Client: How does the starting antibody Fv sit on its target, a MoaD/ThiS family protein from Youngiibacter?

Target: MRIEMKYIGVPLAGMTNARRTVTLPEGSTVDALIQSLIDDSPGTSRDNFRSVTCMVNKKNAGPNTMLHDGDEVFILGILGGG

Starting design: VH: EVQLVESGGGLVKPGGSLKLSCAASGFTFSDYYMSWVRQTPEKRLEWVAMINQGGSKKYYPDSVKGRFTISRDNAKNTLYLQMSSLRSEDTAMYYCARGEGRPFLAYWGQGTLVTVSA VL: DIQMTQSPASQSASLGESVTITCLASQTVYEILAWYQQKPGKSPQLLIYAADTLADGVPSRFSGSGSGTKFSFKISSLQAEDFVSYYCQQDLSKPHTFGGGTKLEIK

Consultant: Every structure and binding effect here is a model's prediction, untested by any assay. Numbering runs sequentially along each chain, with binder residues marked HC (heavy chain) or LC (light chain).

The light chain covers a largely hydrophobic surface including target I8, V10, F74, I78 and L79, with salt bridges to target K6 and K58. The heavy chain's CDR-H3 loop reaches target N60, L76 and I78. Both chains hydrogen-bond to the target's glycine tail, G80 to G82.

Client: What happens to binding in the variant with LC E31→D and LC I32→L?

Consultant: It is predicted to go down. In CDR-L1, LC E31 hydrogen-bonds to target N17, while LC I32 lies against target I8, G9 and I78. A shorter acid and different branching may spoil that fit, but the variant cannot be placed reliably enough to tell. The starting design remains the incumbent, the best so far.

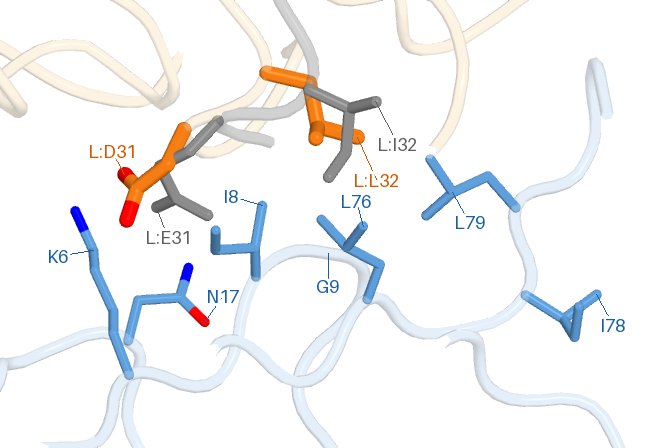
LC E31→D and LC I32→L, with old side chains gray, new ones orange, and target residues including I8, N17 and I78 blue. These views use one predicted model apiece and draw its polar contacts as dashes; the text goes by what most predictions agree on, which may be fewer bonds.

Client: Does LC Y30→F with LC L92→W improve binding, or is it a liability?

Consultant: It's a predicted liability. LC Y30 rests on target G9, V10 and P11, and LC L92 meets target L79 through packing and a backbone hydrogen bond. The variant's binding geometry is uncertain, so the missing hydroxyl and bulky indole are only suspects.

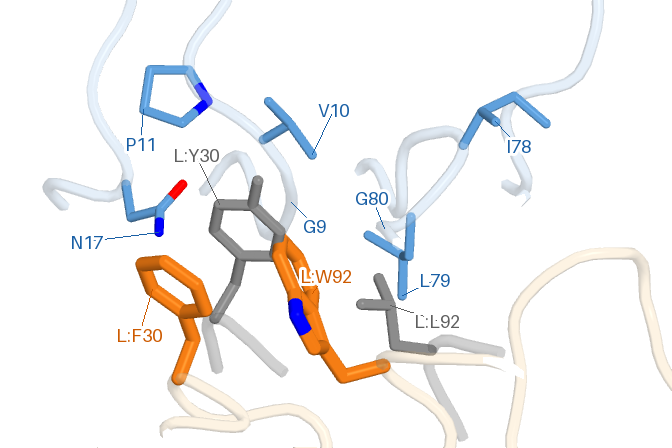
LC Y30→F and LC L92→W with target G9, V10, P11 and L79.

Client: Would HC R102→S with HC P103→V count as affinity-maturing?

Consultant: Yes, it matures predicted affinity, and both edits carry forward. Serine keeps arginine's hydrogen bond to the target G82 backbone and adds one through its own backbone. Valine takes over arginine's contact with target I78, which proline only grazes. A small polar residue beside a hydrophobic one may suit this junction of exposed backbone and nonpolar surface, though their contributions can't be separated.

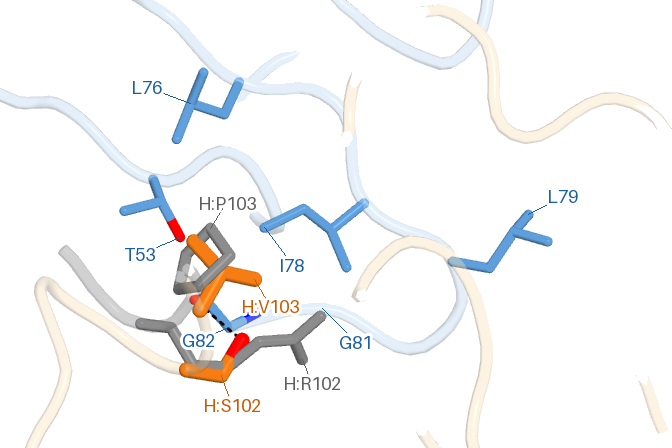
HC R102→S and HC P103→V with target L76, I78 and G82.

Client: Where does HC D31→N belong: stronger binder, weaker binder, or no change?

Consultant: Essentially no change is predicted. Acid and amide alike only brush target N60, so the charge seems to matter little. The incumbent stays.

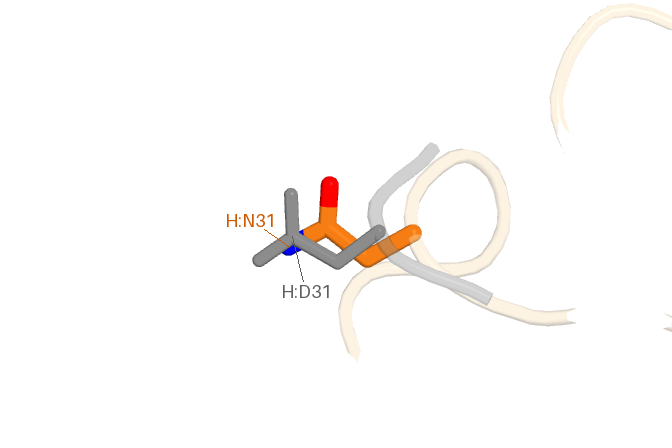
HC D31→N, with no target residue near enough to draw.

Client: Would the HC G101→A variant outcompete the incumbent?

Consultant: Yes, it's expected to, and it becomes the incumbent. Glycine offers just a backbone hydrogen bond to target N60. Alanine keeps that, adds another to target T53, and nestles against target T53 and M55. Its methyl probably fills a small gap and may steady the loop.

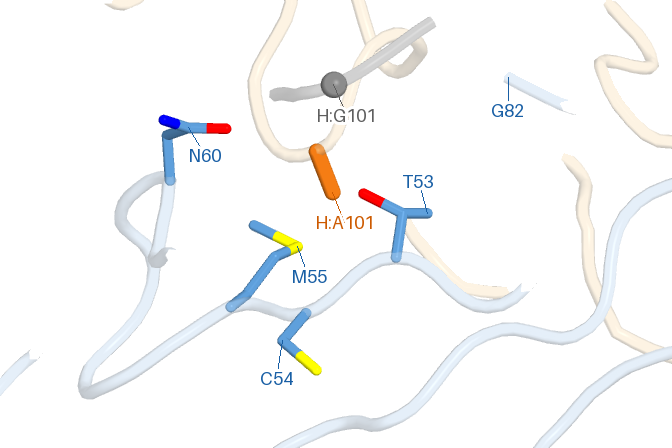
HC G101→A with target T53, M55 and N60.

Client: What happens to binding with LC Y30→S and LC Y49→K?

Consultant: Predicted binding falls sharply. LC Y30 covers target G9 to P11, and the framework residue LC Y49 lies against target M55 and K58. In the variant the antibody shifts, with serine hydrogen-bonding to target K6 and lysine to target N60, while HC E100 loses its hold on target M55 and N60. The new polar contacts apparently can't replace the aromatic packing.

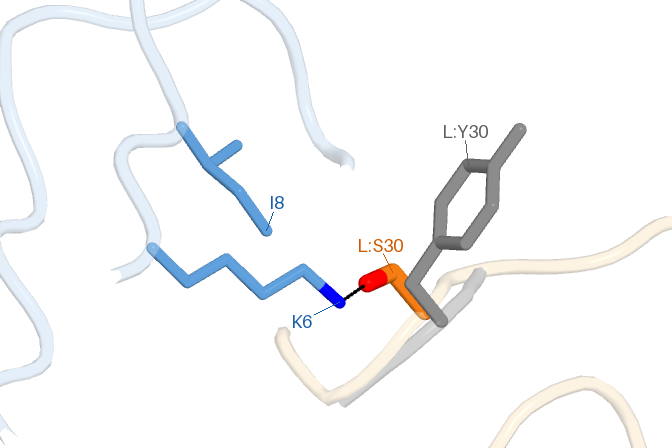
LC Y30→S with target K6 and I8, the old binder overlaid on the new pose.

Client: Is HC Y32→R with LC E31→L an improvement or a liability?

Consultant: A liability, as modelled. Arginine touches target N60 as tyrosine does, and leucine keeps the target I8 contact while adding target N17. However, HC A101 loses its backbone hydrogen bonds and its contact with target M55, so the cost may arise in CDR-H3.

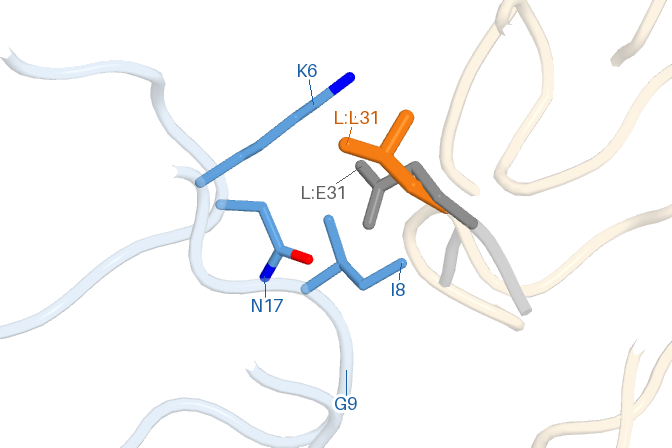
LC E31→L with target I8 and N17.

Client: Would HC F104→H with LC S93→N mature affinity?

Consultant: No, it erodes predicted affinity. Phenylalanine spans target M55 and L76, whereas the smaller, more polar histidine keeps only the former. HC A101 loses contacts too. Asparagine touches target L79 just as serine does, making lost hydrophobic coverage a plausible cause, though neither edit is isolated.

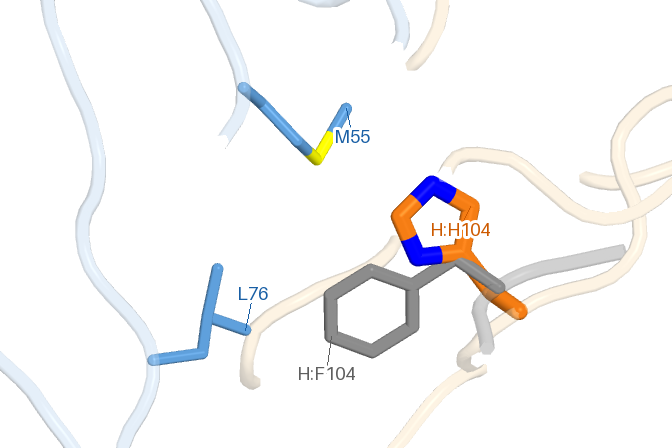
HC F104→H with target M55 and L76.

Client: How would you sort HC Y32→I with HC S102→G: stronger, weaker, or unchanged?

Consultant: A weaker binder, by prediction. Isoleucine scarcely reaches target N60, where tyrosine rests. HC S102 only skims the target in this incumbent, and glycine makes no lasting contact. The backbone hydrogen bonds of HC A101 also disappear, perhaps because glycine loosens the loop.

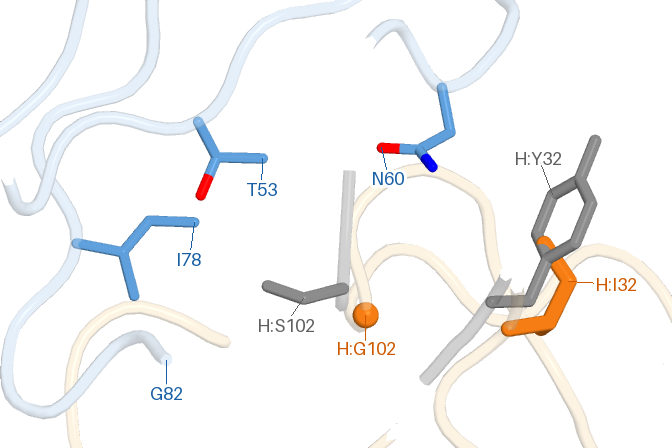
HC Y32→I and HC S102→G with target T53, N60 and G82.

Client: Would a variant with HC D31→L and HC S102→T outcompete the incumbent?

Consultant: No, it's expected to lose. Leucine, like aspartate, hardly meets target N60. Threonine sits against target G82 more than serine does, but HC A101 loses its backbone hydrogen bonds and HC F104 leaves target M55. The added branch may disturb the loop's seating.

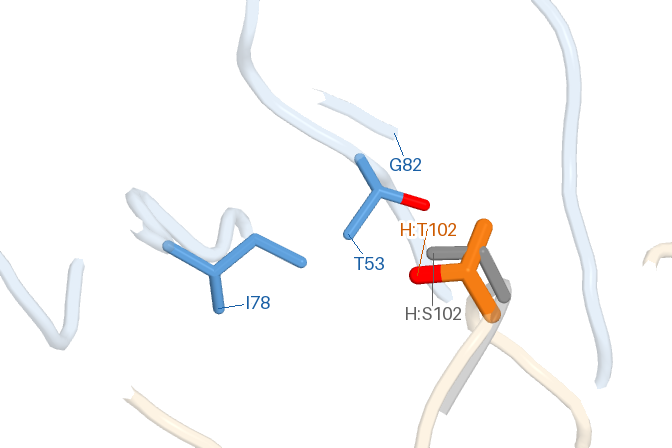
HC S102→T with target T53, I78 and G82.

Client: What happens to binding with LC D56→L and LC L92→F?

Consultant: It is predicted to go up, and both edits join the incumbent. LC L56 trades a salt bridge with target K58 for packing against it. LC F92 preserves leucine's contacts with target L79, including the backbone hydrogen bond, and extends to target G9, V10 and I78. A phenyl ring seems to fit this hydrophobic patch, although the earlier tryptophan variant cautions against assuming that bigger is better. Either edit could contribute.

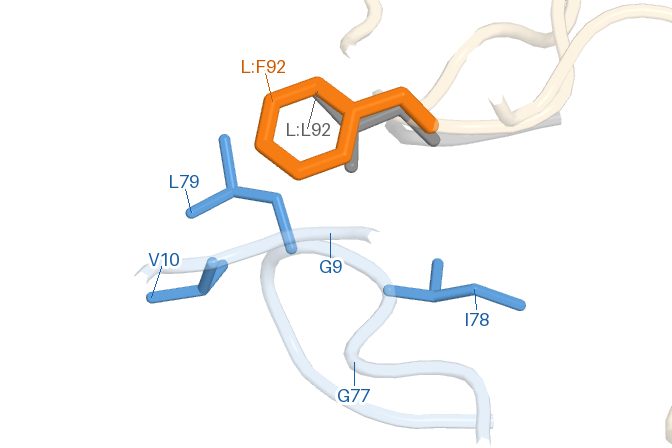
LC L92→F with target G9, V10, I78 and L79.

Client: Does HC Q53→D improve binding, or is it a liability?

Consultant: It's a computed liability. Neither residue has a consistent contact with the target from this CDR-H2 position, and the contacts don't explain the decline.

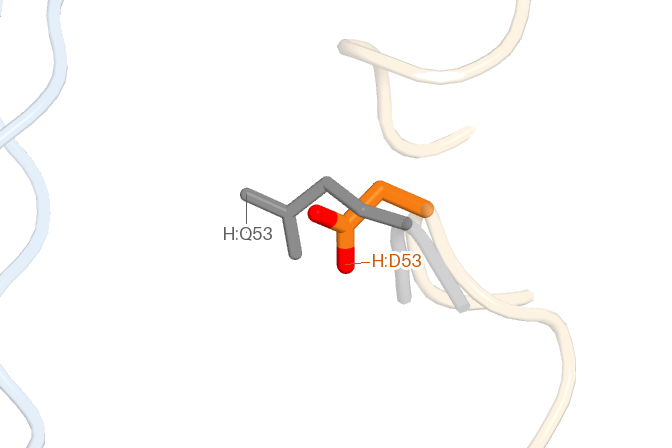
HC Q53→D, with no target residue within drawing range.

Client: Is HC S102→N an affinity-maturing edit?

Consultant: No, modelled affinity erodes. In this incumbent, serine touches target G82 and hydrogen-bonds to its backbone. Asparagine instead leans on target T53, while HC A101 loses its packing on target T53 and C54. The larger side chain may be crowding its neighbour as well as releasing the tail.

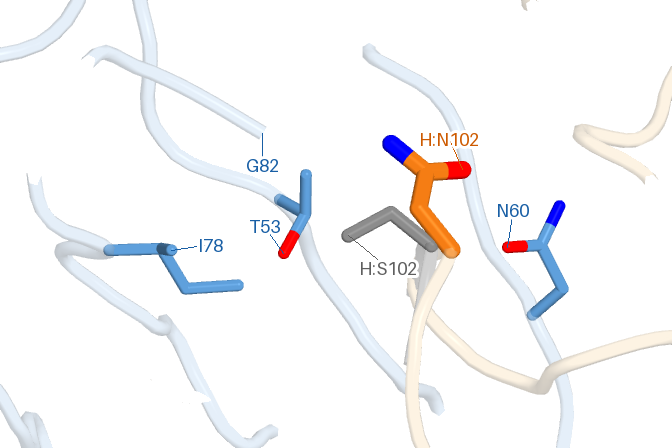
HC S102→N with target T53, N60 and G82.

Client: Which bin takes LC L56→D with LC K94→T: stronger, weaker, or no change?

Consultant: Weaker, in the prediction. Aspartate restores the salt bridge to target K58. Lysine's hydrogen bond to the target G81 backbone gives way to threonine's at target G80, and HC S102 loses its bond to target G82. The rearranged tail contacts, the loss of leucine, or both could be responsible.

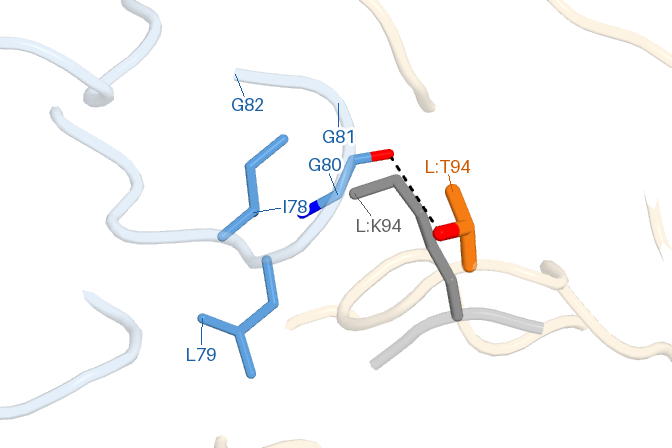
LC K94→T with target G80, G81 and G82.

Client: Would HC A106→S with LC L33→F outcompete the incumbent?

Consultant: Yes, the prediction is that it would, so both edits are kept. Neither position steadily touches the target before or after. An indirect effect on loop support is possible, but the contacts offer no explanation.

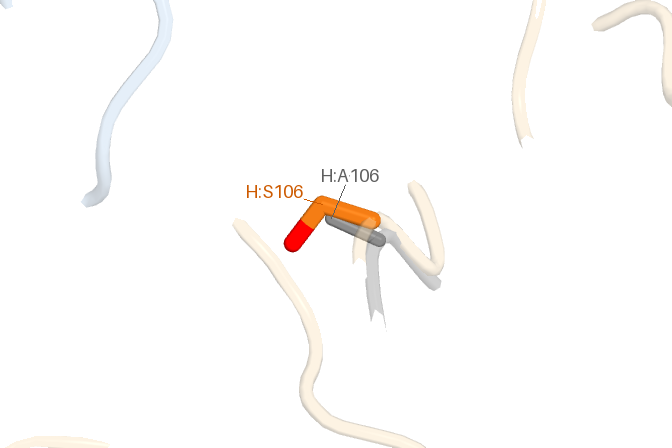
HC A106→S, with no target residue close enough to show.

Client: Which design is best overall?

Consultant: This latest incumbent, predicted to bind far better than the start. It carries HC G101→A, HC R102→S, HC P103→V, HC A106→S, LC L33→F, LC D56→L and LC L92→F, and its interface is modelled with confidence.

Final design: VH: EVQLVESGGGLVKPGGSLKLSCAASGFTFSDYYMSWVRQTPEKRLEWVAMINQGGSKKYYPDSVKGRFTISRDNAKNTLYLQMSSLRSEDTAMYYCARGEASVFLSYWGQGTLVTVSA VL: DIQMTQSPASQSASLGESVTITCLASQTVYEIFAWYQQKPGKSPQLLIYAADTLALGVPSRFSGSGSGTKFSFKISSLQAEDFVSYYCQQDFSKPHTFGGGTKLEIK

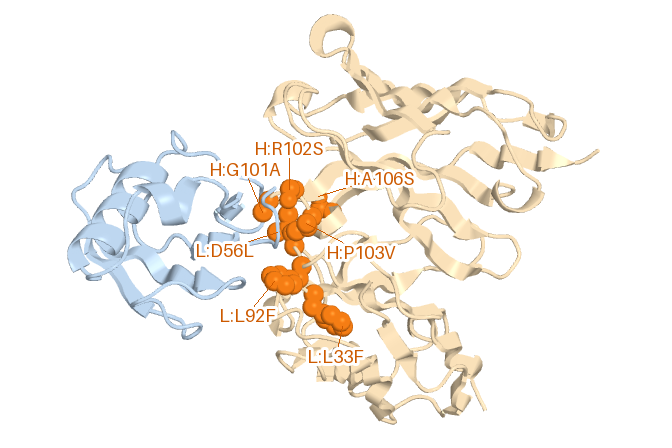
The whole final complex, with the target pale blue, the binder pale orange, and side chains that differ from the start as orange spheres.

Client: So what does this target want from a binder?

Consultant: The predictions favor a closely seated CDR-H3. Alanine at HC 101, against target T53 to M55, is the one gain traced to a single edit. Beside it, they favor a small serine at HC 102 for the target's tail, valine at HC 103 for target I78, and phenylalanine at HC 104 for target M55 and L76.

On the light chain, they favor aromatic rings at LC 30, 49 and 92, with isoleucine at LC 32, covering the target's hydrophobic surface. Around these sit LC E31 at target N17, LC L56 at target K58 and LC K94 at the tail. These preferences come from paired edits and are less certain, as is the separate value of HC S106 and LC F33.

The predictions argue against replacing LC Y30 and LC Y49 together with polar, nonaromatic residues, against aspartate at HC 53, and against asparagine at HC 102, with glycine and threonine also suspect there. Above all, they discourage edits that disturb the packing and backbone hydrogen bonds of HC A101, even when the edited residue gains a contact of its own.